# Shaping a nanobody against a DUF4377 protein

A phenylalanine in a loop bracketed by two cysteines is a distinctive feature of our target, the DUF4377 domain-containing protein of Acinetobacter stercoris. All structures and binding effects described here are computed, not measured.

Target: MKYFIFSLLIPLTGLICTQTQASPSNNYKTVYFEIAPHTKKCTGEGTFNCLQVKELKYNHGKKVYLDKNWKSFYGNIQGFTHNPKQVNIVKLKEYKVHNPPADASSLRYELDKIIEQKSIQ

Starting nanobody: QVQLQESGGGLVQAGGSLRVSCAASGRTFSFDFMAWFRQAPGKEREFLAAMYWDGSANYGDSVRGRFTISRDYAKNSVDLQLDGLRPEDTAVYYCAAVRILRDRDSQRGKFYWGQGTQVTVSS

Structure prediction before any mutation:
Amino acid sequence: MKYFIFSLLIPLTGLICTQTQASPSNNYKTVYFEIAPHTKKCTGEGTFNCLQVKELKYNHGKKVYLDKNWKSFYGNIQGFTHNPKQVNIVKLKEYKVHNPPADASSLRYELDKIIEQKSIQ
Amino acid sequence: QVQLQESGGGLVQAGGSLRVSCAASGRTFSFDFMAWFRQAPGKEREFLAAMYWDGSANYGDSVRGRFTISRDYAKNSVDLQLDGLRPEDTAVYYCAAVRILRDRDSQRGKFYWGQGTQVTVSS
């Protein structure tokens, strides 16, 4: 039994998977991003393009930007399709996934609503 | 430390298909997403596709519609199906596991690379 595979033990679930297909828990935080039409190379090794985002909130109906500059967003926004000819402001559900098979706690983003969408030319 | 093992490369005729696989192992098996890249000689490593742990995917423009990323839960691997292969697709195909590191001013990606698998497409 030396190769008993106990070191592999993770029997089942193959870890990560299926739970990420379903809606996450009801606990989420609402966040708003402005999403640039351009993307930016955001890896130190090879070419990987990230969305450029600014986080904002609304105070009495007025936009208050939390970011001064565009920042790279490495994650994915489920339900949002980026269009390089549009500026979007999106309302997102930010979930913290608490029970993955591994020790990672990951943020996951789901499109709630497109707040503003402006075509550029 | 994470270890990534690519497999499934080889020689194929133009118009053919291959499937490359990436298995991840190690003491801590925790990533925000896994991705495929390729690198031809003298060229920059090019992004092909990403598989996020929530099951969503993202594709590079050059391969959208021809390549498909998927997770194989039975093998605990992230696979890239390469369809409609052309000689220009000849490259070393690399798997990466990516952990997103957050700090106060930005997110950063920490990339862990495999050793690569050769795909050669002949005319």

Numbering runs sequentially along each chain, without an antibody scheme. Mutated positions always belong to the nanobody. Each variant is built on and compared with the working design, the best so far. The starting design has no reliable pose, so its contacts are unknown.

## 1. Positions 29, 32 and 53

We change F to M at position 29 and D to Y at 32 in CDR1, plus W to V at 53 in CDR2. Predicted binding stays about the same, with the pose unresolved, so the starting design remains.

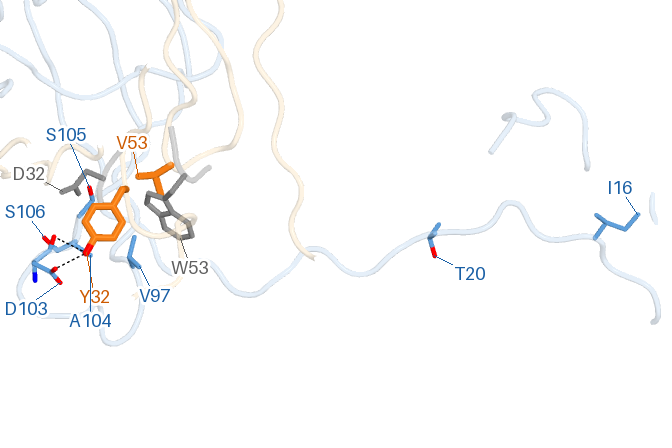
Positions 32 (D to Y) and 53 (W to V) near target V97 and D103 to S106, with old side chains gray, new ones orange and target residues blue. Only one of the repeated predictions is pictured each time, with dashes for its possible hydrogen bonds; the text counts only contacts that most of the models share.

## 2. Position 111

In CDR3, F to L at position 111 removes an aromatic ring. This is predicted to impair binding and is dropped. No dependable pose explains why.

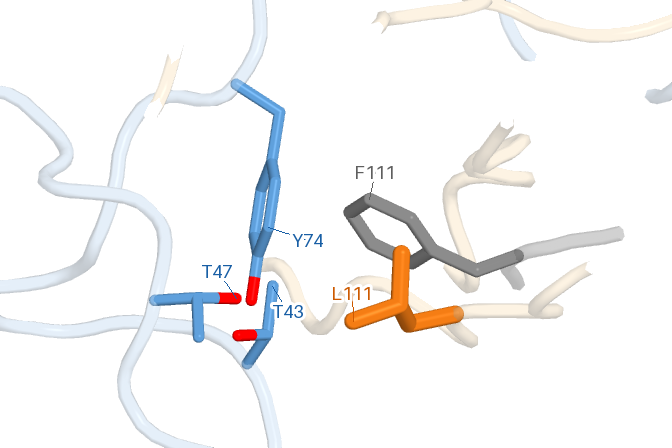
F to L at position 111, with target T43, T47 and Y74.

## 3. Position 29

F to L at position 29 keeps this CDR1 residue hydrophobic. Binding is predicted to change little, the pose stays uncertain, and F remains.

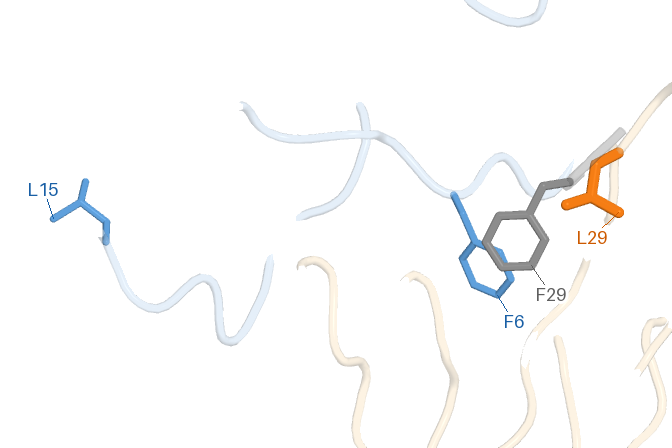
F to L at position 29, with target F6 and L15.

## 4. Positions 52 and 108

Y to M at position 52 in CDR2 accompanies R to K at 108 in CDR3. The pair is predicted to impair binding and is discarded, with no reliable contacts to interpret.

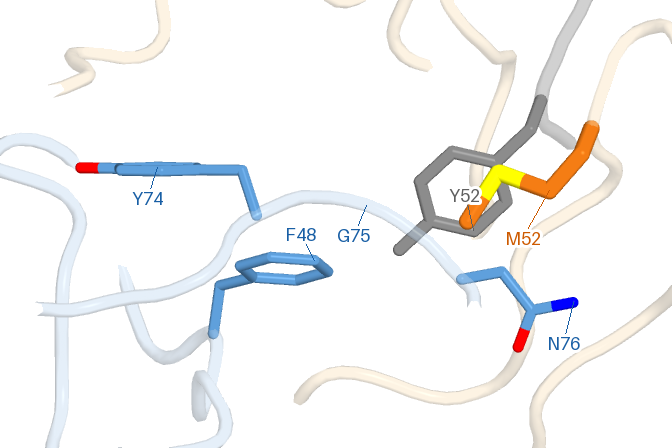
Y to M at position 52, with target F48 and Y74 to N76.

## 5. Position 52

Y to W at position 52 enlarges the ring system. The prediction is impaired binding, still without a settled pose, so Y stays.

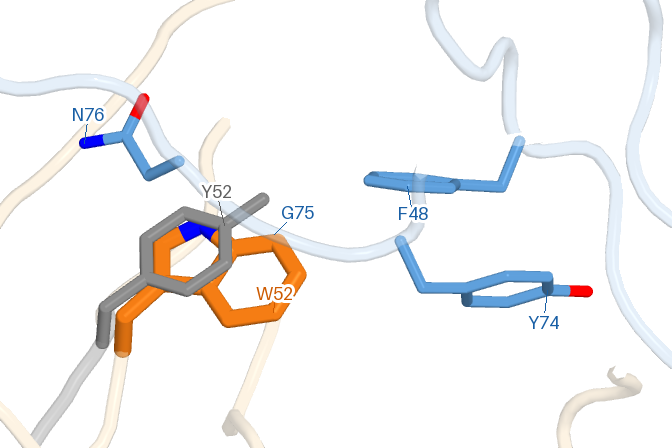
Y to W at position 52, with target F48 and Y74 to N76.

## 6. Positions 52 and 108

Next come Y to N at position 52 and R to I at 108, removing a ring and a charge. They are predicted to impair binding and are dropped. The uncertain pose implicates neither individually.

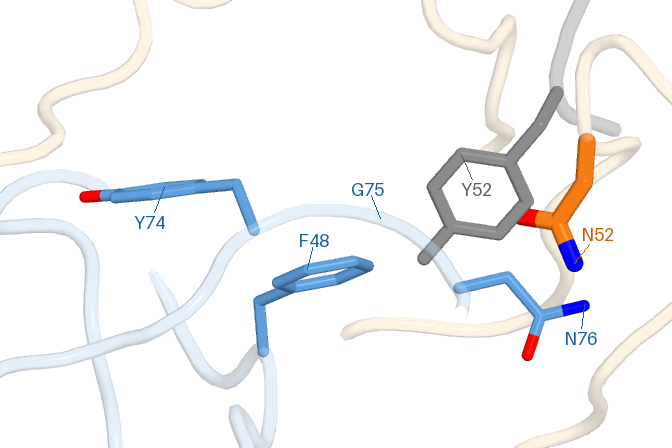
Y to N at position 52, with target F48 and Y74 to N76.

## 7. Position 33

F to Y at position 33 adds a hydroxyl in CDR1. Predicted binding is impaired, for no reason the unresolved pose can show, and F stays.

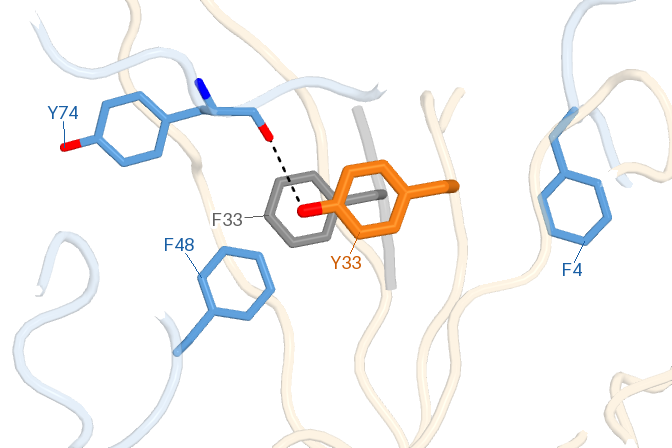
F to Y at position 33, with target F4, F48 and Y74.

## 8. Positions 103 and 106

Two small polar CDR3 residues change: D to I at position 103 and S to Y at 106. Together they are predicted to improve binding greatly, giving a new working design with a definable pose. Neither new residue touches the target consistently, so they may act through the loop's shape.

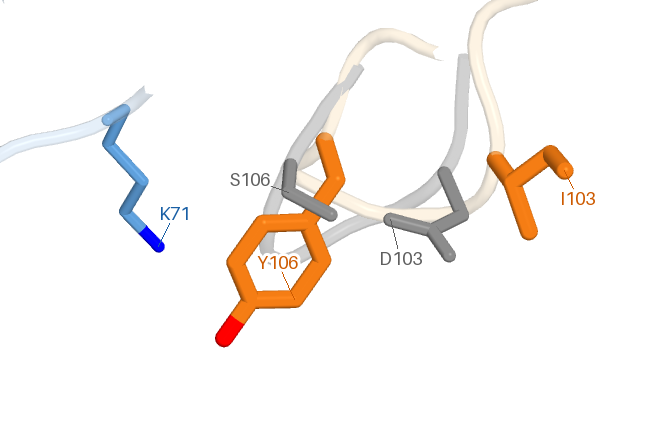
D to I at position 103 and S to Y at 106, with target K71.

## 9. Position 52

Y to F at position 52 removes the hydroxyl from a ring lying against target G75 and N76. This is predicted to impair binding severely, and Y is retained.

F52 keeps both contacts, but the pose shifts. Nanobody R45 and F111 lose their interactions with target E45, and nanobody Q107 loses a hydrogen bond. The cost seems to arise elsewhere in the interface.

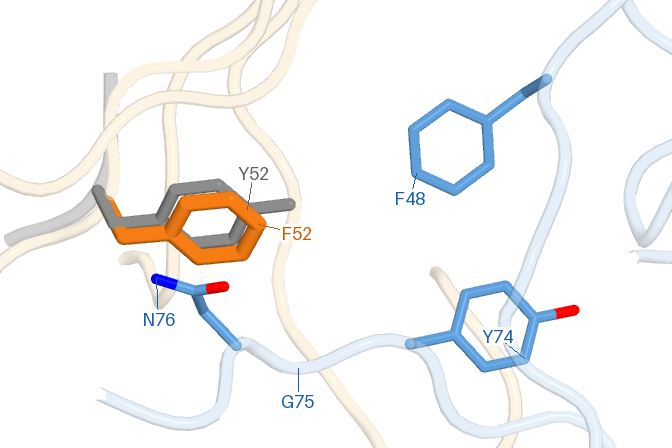
Y to F at position 52, with target F48, G75 and N76.

## 10. Position 111

F to H at position 111 replaces a ring resting on target T43 and E45. A large predicted impairment rules this variant out. The pose becomes unreliable, suggesting that this arrangement depends on the phenylalanine's packing.

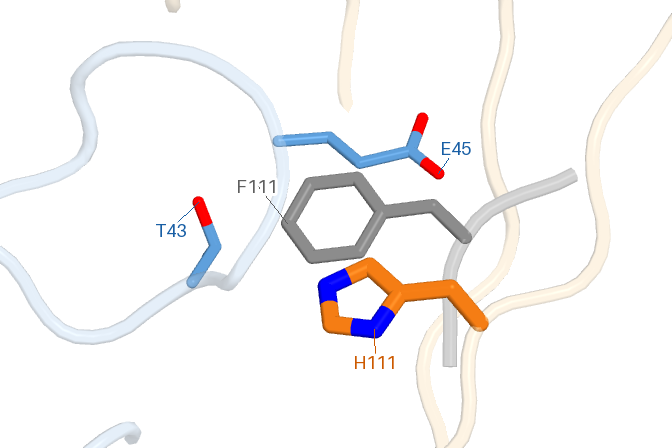
F to H at position 111, with target T43 and E45.

## 11. Position 107

Q to F at position 107 replaces a CDR3 residue that touches target Y74 and hydrogen bonds to its backbone. The mutation is predicted to improve binding and is kept.

F107 packs against target F33, K71, F73 and Y74, an aromatic patch that probably rewards a ring more than an amide. As the pose shifts, nanobody W53 reaches target N76 and Q78, while nanobody R45 loses its salt bridge to target E45.

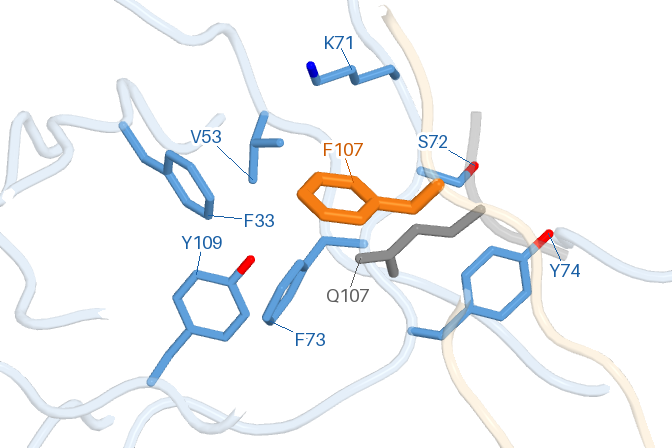
Q to F at position 107, with target F33, K71, F73 and Y74.

## 12. Positions 52 and 56

We combine Y to F at position 52, which contacts target G75 and N76, with S to T at 56, which hydrogen bonds to that N76. Binding is predicted to be much impaired, so both are dropped.

F52 keeps its neighbors, but T56 only grazes the asparagine. The shifted pose also loses framework packing on target G46, T47 and F48. Either mutation could be responsible.

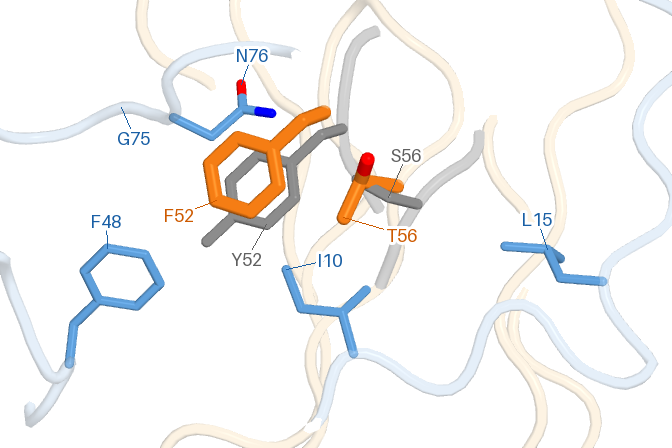
Y to F at position 52 and S to T at 56, with target F48, G75 and N76.

## 13. Positions 31, 102 and 106

The mutations are F to M at position 31, R to L at 102 and Y to T at 106. F31 makes a backbone hydrogen bond to target R108, and Y106 brushes target K71. R102 packs on target L107 and forms salt bridges with target E55 and E94, despite nearby K29 and K71.

The trio is predicted to impair binding and is discarded. M31 and L102 keep only faint contacts, and T106 has none that persists. Losing the salt bridges is a plausible, unisolated cause.

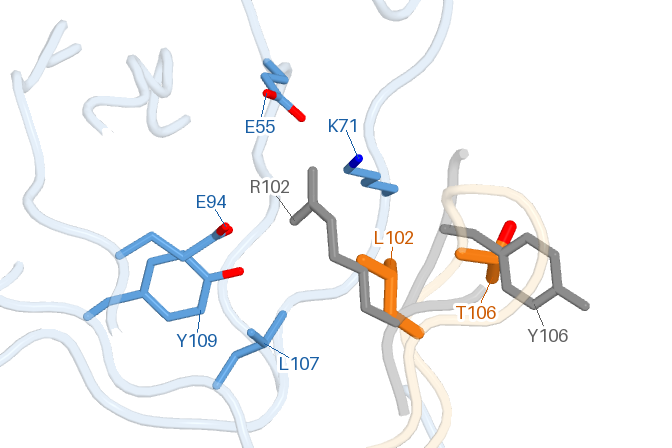
R to L at position 102 and Y to T at 106, with target E55, K71, E94 and L107.

## 14. Position 32

D to A at position 32 removes a salt bridge partner of target R108. The predicted result is sharply impaired binding, so D stays.

A32 finds no lasting contact. The pose shifts, bringing nanobody Y106 onto target F73 and Y74 but pulling nanobody W53 from target N76 and Q78. The salt bridge probably helps hold the earlier pose.

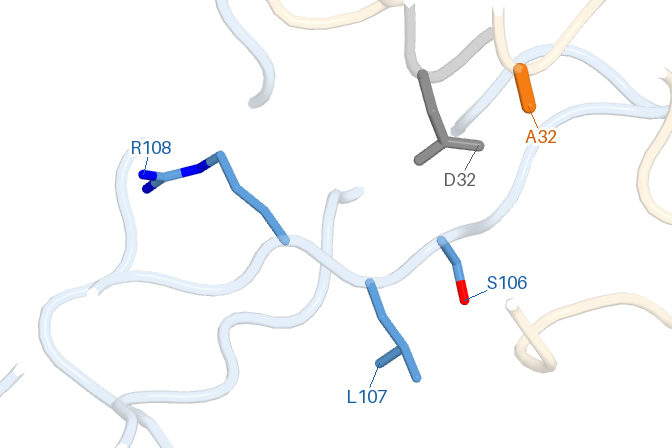
D to A at position 32, with target S106, L107 and R108.

## 15. Positions 32, 52 and 111

This variant joins D to A at position 32, Y to F at 52 and F to H at 111. The old residues contact, respectively, target R108, target G75 and N76, and target T43 and E45. The combination is predicted to improve binding and becomes the working design.

In a shifted pose, A32 packs on target Y74, F52 adds target F48, and H111 hydrogen bonds to the backbone of target T43. Nanobody F33 gains target C42 and T43. Each mutation alone impairs predicted binding in an earlier background, so their value probably depends on fitting this pose together.

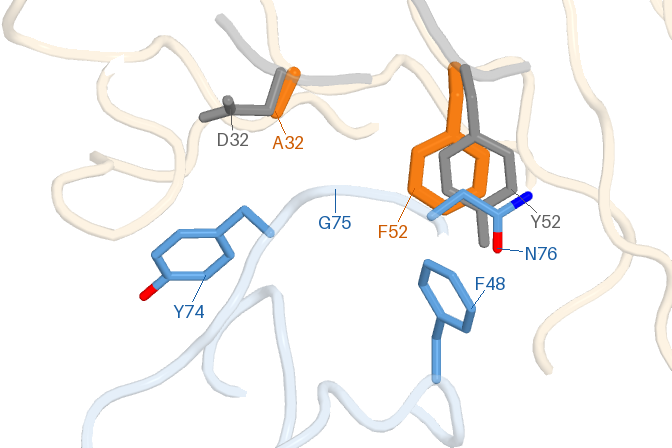
Y to F at position 52 and D to A at 32, with the old binder laid onto the new pose beside target F48 and Y74 to N76.

## 16. Position 33

F to M at position 33 replaces a ring packed against target C42, T43 and F48. This is predicted to impair binding heavily, and F remains. No reliable pose survives, perhaps because flexible methionine cannot brace that loop as the ring does.

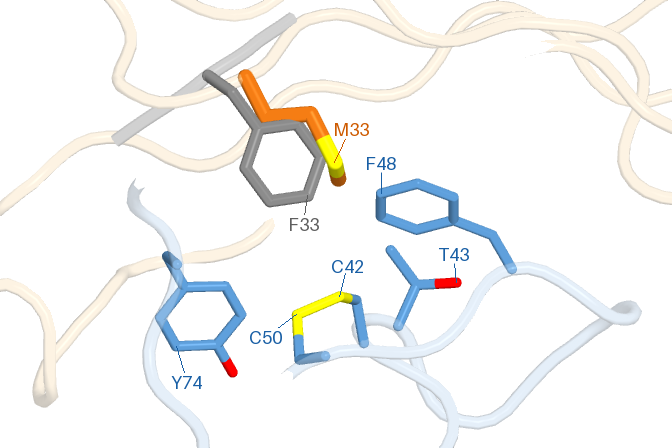
F to M at position 33, with target C42, T43, F48, C50 and Y74.

## 17. Positions 106 and 111

We try Y to S at position 106 and H to F at 111. Y106 packs on target F73, G75 and L107 and hydrogen bonds to the backbones of target Y74 and L107. H111 bonds to the backbone of target T43.

Predicted binding is greatly impaired, so neither reversion is kept. The nanobody adopts a different pose, with S106 disengaged and F111 on target F48. Losing either set of contacts could explain this.

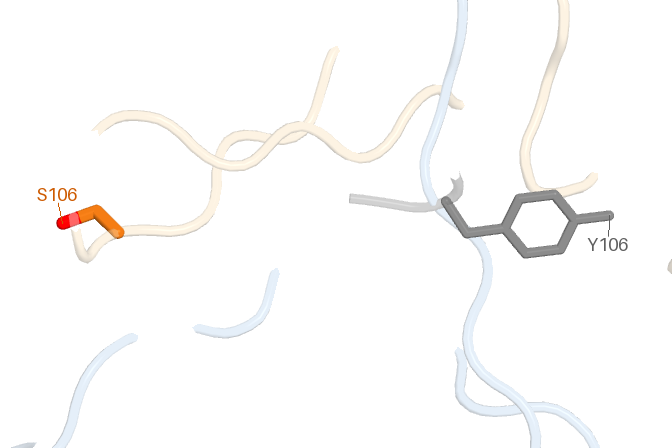
Y to S at position 106, with the old binder laid onto the new pose and no target residue close enough to draw.

## 18. Position 100

I to L at position 100 alters a CDR3 residue with no persistent target contact. It is predicted to improve binding and is kept. L100 also stays off the target, so contacts do not explain the gain.

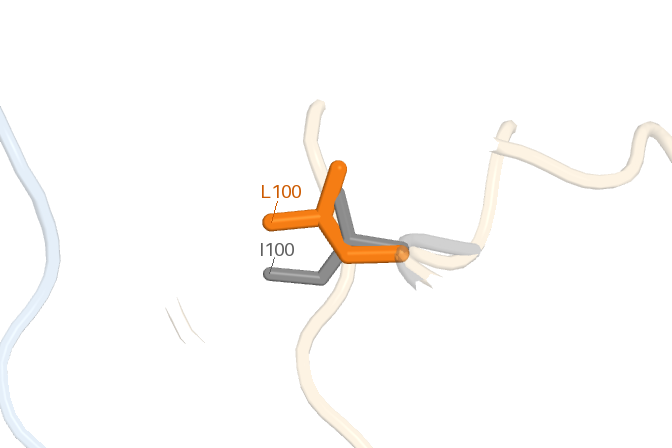
I to L at position 100, with no target residue close enough to draw.

## What this target wants

Variant 18 is the best design, with a confidently modelled interface and far better predicted binding than the start. It carries A32, F52, L100, I103, Y106, F107 and H111.

Final nanobody: QVQLQESGGGLVQAGGSLRVSCAASGRTFSFAFMAWFRQAPGKEREFLAAMFWDGSANYGDSVRGRFTISRDYAKNSVDLQLDGLRPEDTAVYYCAAVRLLRIRDYFRGKHYWGQGTQVTVSS

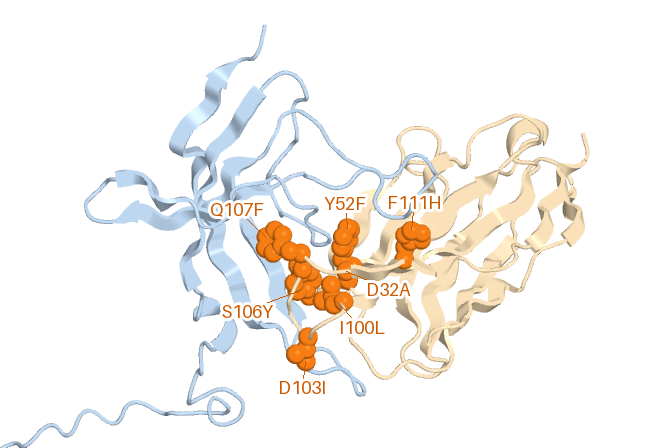
The final complex, with target pale blue, nanobody pale orange and mutated side chains as orange spheres.

The predictions favor aromatic packing on two surfaces. Nanobody F33 and F52, with framework F37 and F47, gather around target F48, the phenylalanine between the cysteines. Nanobody Y106 and F107 cover the patch around target F73, with F107 reaching target F33 and V53.

Polar contacts complete the modelled interface. Nanobody H111 and W113 bond to the backbone of target T43, and nanobody S56 and N58 to target N76. Nanobody E44, R45 and R71 pair with target K41, E45 and D103, respectively. Away from the contacts, the predictions prefer leucine to isoleucine at position 100.

They also favor taking small A32, aromatic F52 and hydrogen-bonding H111 as a set. Avoid introducing these singly, replacing the phenylalanine at 33 with methionine or tyrosine, or shrinking Y106, although that last change is tested only alongside others.